Designing a minibinder against a heptose bisphosphate phosphatase

A leucine on a helix of D,D-heptose 1,7-bisphosphate phosphatase from Bacteroidota marked one end of the target site, nestled against the side chains of a 69-residue helical binder. The same helix offered small alanines along its middle and glutamates at its other end, with a strand alongside. All structures and binding changes here came from computer prediction, and none was measured experimentally.

Target sequence: MKSTKPYSTLFLDRDGVINKQRPHDYVKSPDEFIFLDGVLEALELLSPLFDHIVIVTNQRGVGKGVMSRETLEEIHASMLATIALHGGRIDKVYVCTATSDSHKSRKPNIGMALQAKQDFPDIDFSTSFMAGDSISDMLFAKNAGITGIFIGNKYGPGEISKTLYQAHYSDLLSFAQAFFL

Starting binder: DEFEEIVELIIRAFMGNDKEEEILREAAKEAMKFLEKNGKGASPKDRRELLREALKELLKRFREALRKQ

Predicted structure:
């Protein structure tokens, strides 16, 4: 196994890290998918640092029938095109559509991380990061042996244990810029 | 070329099945005709805008074909 990059893999949550969440609804079309400020620049900065950059996203709306799998693929094709146009890259998108919290692929369970390692056998979780906006994302990282990076401001004081993550940034761009300080 | 590279990145990254991949590749062929027709002699700035329009055309055709399944 040979790596040409400083780090193995960046695991990214989608909602609340890459795109704005919709109040009381789901992102159900490409027009409803809005990149958070600085994300496209962040992905350009991050791309040369990692052997693999993958998305791991829980999308219960598909399993509930709120949107079709085909609609989700349309959204992701549009997202991937925009990221690539701006110099970033995503190497694979992993989705869990299950409605059950116990499903092996639904975060904080690690099925999507295990699938990524099956697809990319050179993944080394110990030199990998998970950037997420929720307790579920930080527990996913902990359960997989990945360094957790907490993004955003979803929780008030004391609502998330500081032992669940290595660092906290207001957005993905702040995280990306930290590699260059 | 940059359009073709972006199409390959999308195909490698998304979780679509073989049929959806085929649909995307066919949509890409049609969008490439637009880029070839309008890109000859274009400035670097105009080529960038044409690339954006070709990607919009790709995604439109992909969506339409998916909905006809």
């Amino acid at each position: 196994m040979k790596s040409t990059k400083p780090y193995s893999t960046l695991f990214l949550d989608r909602d609340g890290v890459i795109n704005k969440q919709r109040p009381h609804d789901y992102v159900k079309s490409p027009d409803e998918f809005i990149f958070l400020d600085g994300v496209l620049e962040a992905l350009e900065l991050l791309s040369p640092l990692f052997d693999h950059i993958v998305i791991v996203t829980n999308q219960r709306g598909v399993g509930k029938g709120v949107m079709s799998r085909e609609t989700l693929e349309e959204i992701h094709a549009s997202m991937l095109a925009t990221i690539a146009l701006h110099g970033g890259r995503i190497d694979k998108v992993y989705v869990c559509t299950a409605t059950s919290d116990s499903h092996k692929s639904r975060k904080p369970n690690i099925g999507m991380a295990l699938q990524a390692k099956q697809d990319f056998p050179d993944i080394d979780f110990s030199t990998s990061f998970m950037a997420g906006d929720s307790i579920s994302d930080m527990l996913f990282a902990k359960n997989a042996g990945i360094t957790g990076i907490f993004i955003g401001n979803k929780y008030g004081p004391g609502e998330i244990s500081k032992t669940l993550y290595q660092a906290h940034y207001s957005d993905l761009l702040s995280f990306a810029q930290a590699f260059f300080l | 070329d940059e359009f073709e590279e972006i199409v390959e990145l999308i195909i490698r990254a998304f979780m679509g099945n073989d049929k959806e991949e085929e649909i995307l590749r066919e949509a890409a062929k049609e969008a490439m005709k637009f880029l070839e027709k309008n890109g000859k002699g274009a400035s670097p700035k105009d080529r960038r805008e044409l690339l954006r329009e070709a990607l919009k055309e790709l995604l439109k055709r992909f969506r339409e074909a998916l909905r006809k399944q």

Every substitution was made in the binder. In the paragraphs below, residues numbered 69 or higher belong to the target, and the rest to the binder. Each variant was built from, and compared with, the best design so far, called the working design.

1. The first variant combined F14R, L59I and R67L. Phe14 had rested on Glu73, Leu59 lay against Ala77 and Ser78, and Arg67 formed a salt bridge with Glu74. The predicted effect was strongly negative. No reliable binding pose emerged, perhaps because an aromatic contact and a charge pair were removed together.

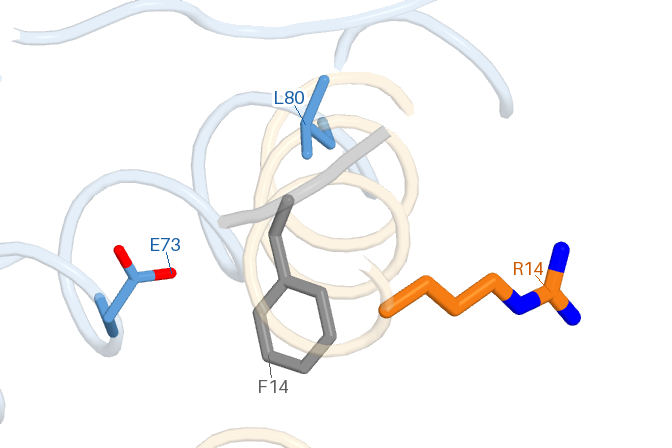
F14R overlaid on the earlier design's pose near target Glu73 and Leu80, with the old side chain gray, the new one orange and target residues blue. Dashes in these pictures mark polar contacts in a single prediction; the description keeps to bonds found in a majority of the models.

2. L9F, R52K and R63Y changed a leucine that grazed Ala84 and arginines that lay against Leu85 and Glu74, respectively. This variant ranked far lower. Phe9 found no steady partner, while Lys52 and Tyr63 kept the old contacts. These small differences did not explain so large a drop.

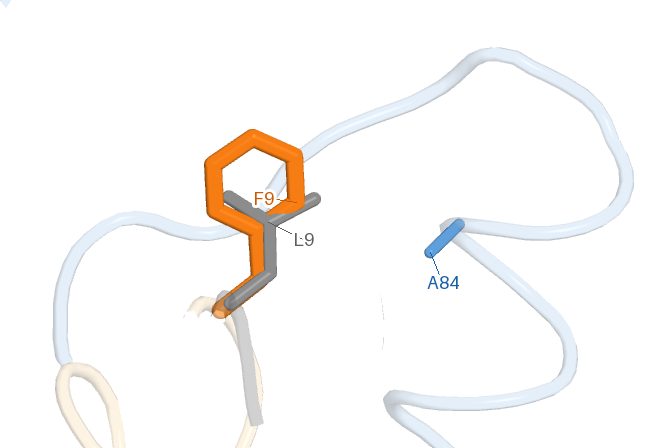
L9F beside target Ala84.

3. L9Q came with I10V, at an isoleucine that sat against Leu80 and Ala81. The modelled interaction got stronger, and this became the working design. Gln9 brushed Gly88 and Arg89 as well as Ala84, Val10 added Ala77 to its partners, and Ile6 reached Ala81. The smaller valine may have let the helices settle together, with glutamine suiting the polar rim, though neither substitution was tested alone.

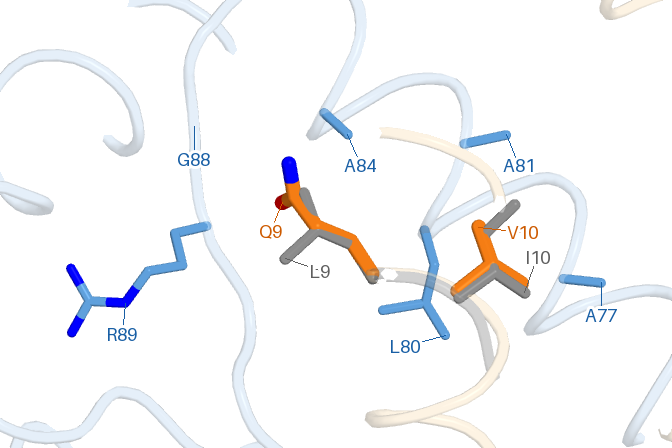
I10V and L9Q with target Ala77, Leu80, Ala81, Ala84, Gly88 and Arg89.

4. Next came A13G, M15K and R63K. Ala13 touched Leu80 and made a backbone hydrogen bond with Val93, Met15 contacted Glu73 and Val95, and Arg63 leaned on Glu74. The set was expected to reduce affinity sharply. Gly13 kept the hydrogen bond but lost Leu80, Lys15 only skimmed Glu73 and Val93, and Lys63 stayed on Glu74. A new Arg12–Asp91 salt bridge did not compensate, plausibly because glycine both removes a packing methyl group and loosens a helix.

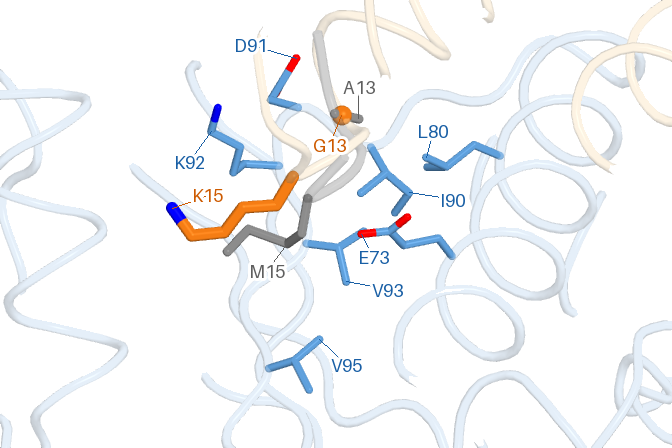
A13G and M15K near target Glu73, Leu80, Val95 and the stretch from Ile90 to Val93.

5. E5R and E20I were tried together with R63K. Glu5 had no steady partner, Glu20 paired with Arg69 but sat near the like-charged Glu70, and Arg63 still leaned on Glu74. The predicted effect was positive, and all three were carried into the working design. Arg5 hydrogen-bonded to the backbone of Ala84, Ile20 settled on Glu73, and Lys63 formed a salt bridge with Glu74. Gln9 also gained a hydrogen bond to the Gly88 backbone, and Phe14 gained Glu73 and His76. Removing negative charge near an acidic patch probably helped, but the credit could not be divided.

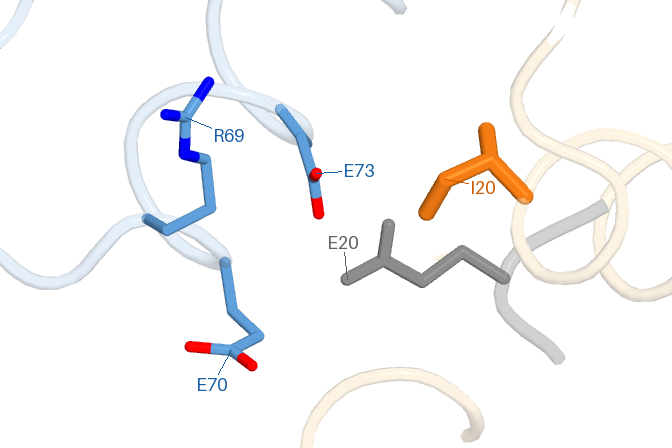
E20I near target Arg69, Glu70 and Glu73.

6. This variant carried M15Q, L50V and L51T. Met15 now lay against Lys92, Asp119 and Phe120, with a backbone hydrogen bond to Lys92. Leu51 touched Leu85, and Leu50 had no stable contact. The ranking was essentially unchanged, so the working design stayed. Gln15 held on to Lys92 and bonded to the Asp91 backbone, while Thr51 barely reached Leu85. Closer packing of Arg52 on that leucine may have offset the loss.

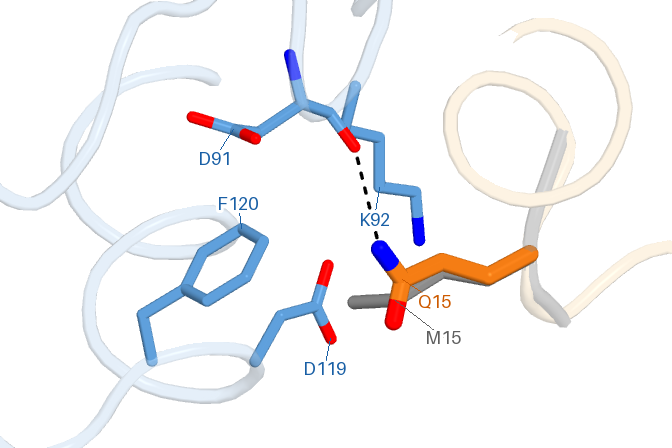
M15Q with target Asp91, Lys92, Asp119 and Phe120.

7. M15K was paired with L55R, which replaced a leucine resting on Leu85. The modelled interaction got much weaker, and the binder could not be placed with confidence. Arginine would have put a charge into a hydrophobic contact, and Lys15 might have been repelled by Lys92.

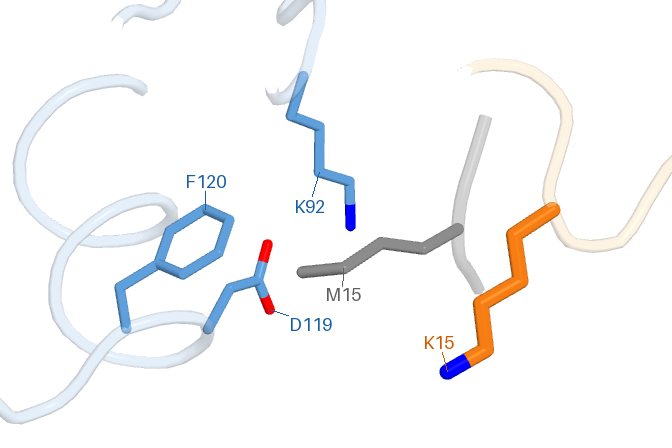
M15K near target Lys92, Asp119 and Phe120.

8. G39S and R47K altered positions with no lasting target contact. The predicted effect was neutral, and neither was kept. The new side chains also stayed clear of the target, which probably explained the indifference.

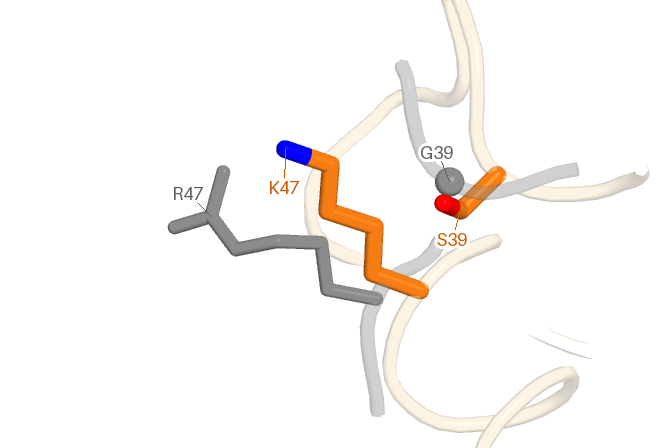
G39S and R47K, with no target residue close enough to be drawn.

9. R52S, F62V and L66D all fell in the third helix. Arg52 grazed Leu85, Phe62 covered Glu73, Glu74 and Ala77, and Leu66 lay on Glu70 and Glu74. The variant ranked lower. Ser52 lost contact, Val62 only brushed Glu74, and Asp66 put negative charge beside Glu73 and Glu74. Lost packing and repulsion likely outweighed a new hydrogen bond from Asn17 to Glu73.

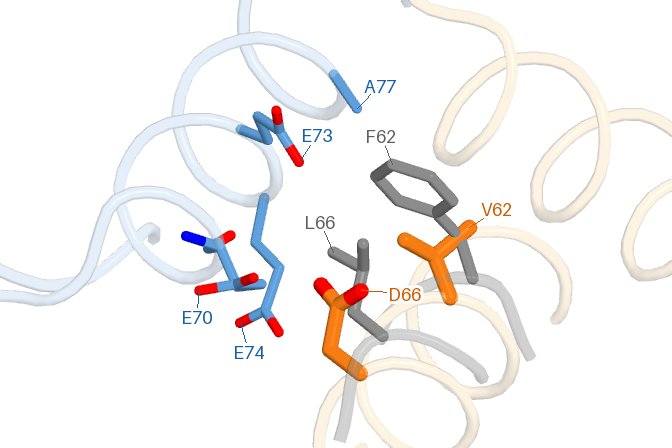
L66D and F62V with target Glu70, Glu73, Glu74 and Ala77.

10. L59F and L66F enlarged the leucines facing Ala77 and Ser78, and Glu70 and Glu74, respectively. Together they were expected to reduce affinity greatly. Phe66 added Glu73, but Phe59 lost Ala77, Phe62 left Glu73, and the Ala13–Val93 backbone bond disappeared. The rings may have wedged the binder out of position.

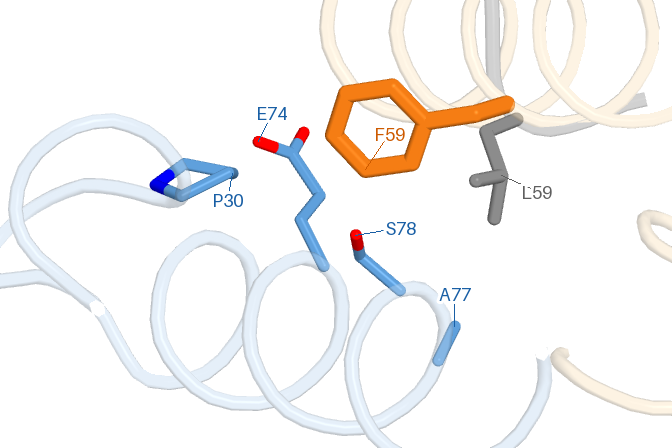
L59F among target Pro30, Glu74, Ala77 and Ser78.

11. M15I, L51T and L66F changed the residues lying over Lys92, Leu85 and Glu70, respectively. The predicted effect was heavily negative. Ile15 kept only its backbone bond, Thr51 lost Leu85, and Phe66 shifted from Glu74 to Glu73. Phe14 left His76, and the Ala13–Val93 bond vanished again. Since L51T had been tolerated in variant 6, the branched Ile15 and bulky Phe66 were the likelier causes.

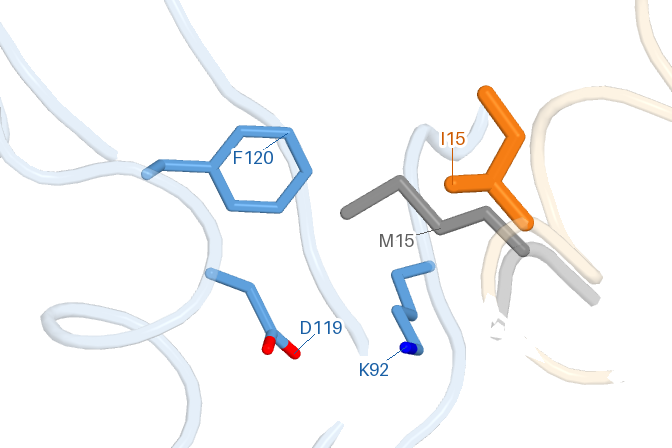
M15I near target Lys92, Asp119 and Phe120.

12. E2I replaced a glutamate that just reached Leu85, and F62Y added a hydroxyl to the ring covering Glu73, Glu74 and Ala77. This pair ranked far lower and gave no dependable pose. The hydroxyl may have lacked room against the target helix, although E2I could also have contributed.

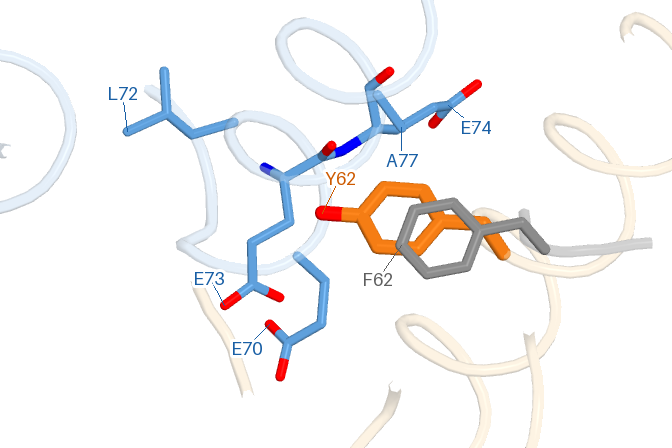
F62Y overlaid on the earlier design's pose near target Glu70, Leu72, Glu73, Glu74 and Ala77.

13. R5V, Q9K and F14E modified the first helix. Arg5 and Gln9 had bonded to the backbones of Ala84 and Gly88, while Phe14 spanned Glu73, His76, Ala77 and Leu80. The modelled interaction became far weaker, with no trustworthy pose. Valine cannot make a side-chain hydrogen bond, and Glu14 would have swapped broad packing for a like charge near Glu73. As in variant 1, a charge at position 14 accompanied a steep fall.

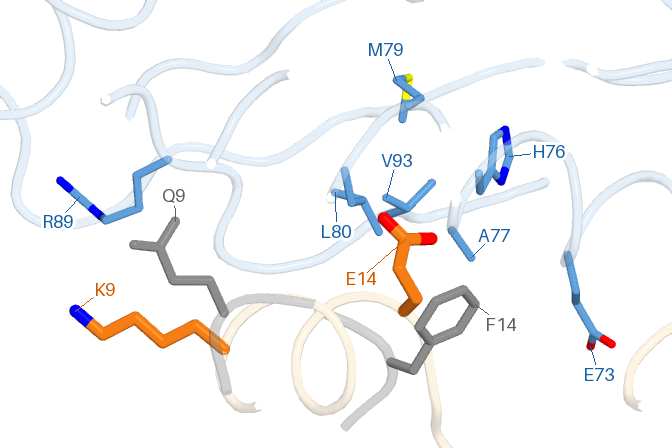
F14E and Q9K overlaid on the earlier design's pose near target Glu73, His76, Ala77, Met79, Leu80, Arg89 and Val93.

14. E22R and D46E involved residues without steady partners on the target. Predicted affinity hardly moved, and the working design was retained. Neither replacement engaged the target, so even a charge reversal apparently mattered little here.

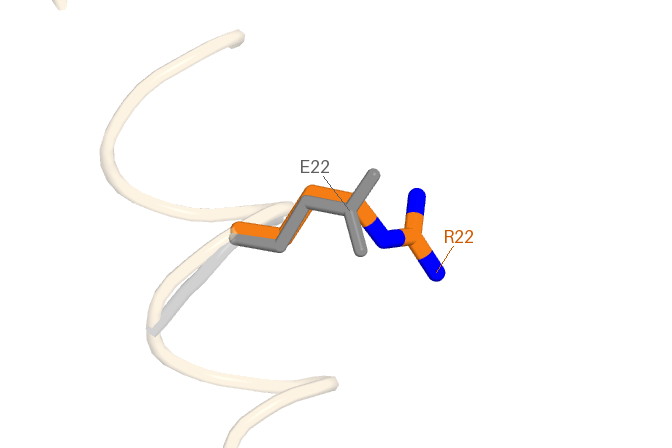
E22R, with no target residue near enough to be shown.

15. I6V shortened a residue touching Ala81, Ala84 and Leu85, and M15Q again replaced the methionine beside Lys92, Asp119 and Phe120. The variant ranked about the same and was not adopted. Val6 lost Leu85 and Gln9 lost its bond to Gly88, while Gln15 bonded to the backbones of Asp91 and Lys92 and touched Phe120. Gains and losses may have roughly cancelled.

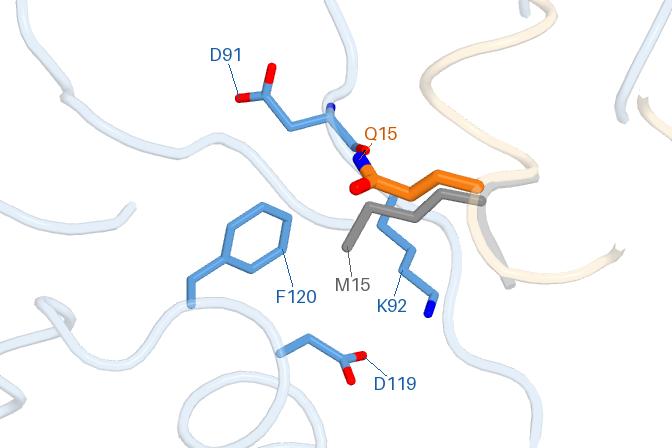
M15Q beside target Asp91, Lys92, Asp119 and Phe120.

The best design overall was variant 5, carrying E5R, L9Q, I10V, E20I and R63K. It ranked higher than the start, and its interface was predicted with confidence.

Final binder: DEFERIVEQVIRAFMGNDKIEEILREAAKEAMKFLEKNGKGASPKDRRELLREALKELLKRFKEALRKQ

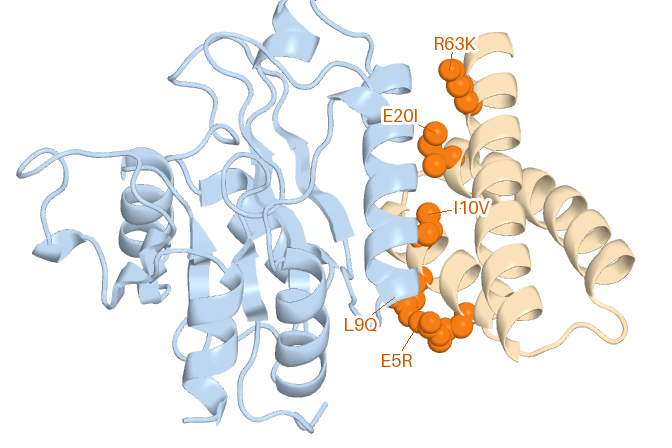
The whole final complex, with the target pale blue, the binder pale orange and side chains that differ from the start shown as orange spheres.

For this target, the predictions favored closely fitted hydrophobic side chains along the helix from Ala77 to Leu85, supplied by binder Ile6, Val10, Ala13, Phe14, Leu55 and Leu59. Backbone hydrogen bonds from positions 13 and 15 held the neighboring strand, and position 15 accepted methionine or glutamine. At the rim, the favored design used Arg5 and Gln9 to reach the backbones of Ala84 and Gly88. At the acidic end, it used nonpolar Ile20, Phe62 and Leu66, with Lys63 pairing with Glu74.

The predictions argued against charge at 14 or 55, glycine at 13, lysine or isoleucine at 15, and acidic residues near the target's glutamates. They also disfavored aromatic rings at 9, 59, 63 or 66, and valine or tyrosine at 62. Because substitutions always came in groups, these preferences remained inferences about the individual positions.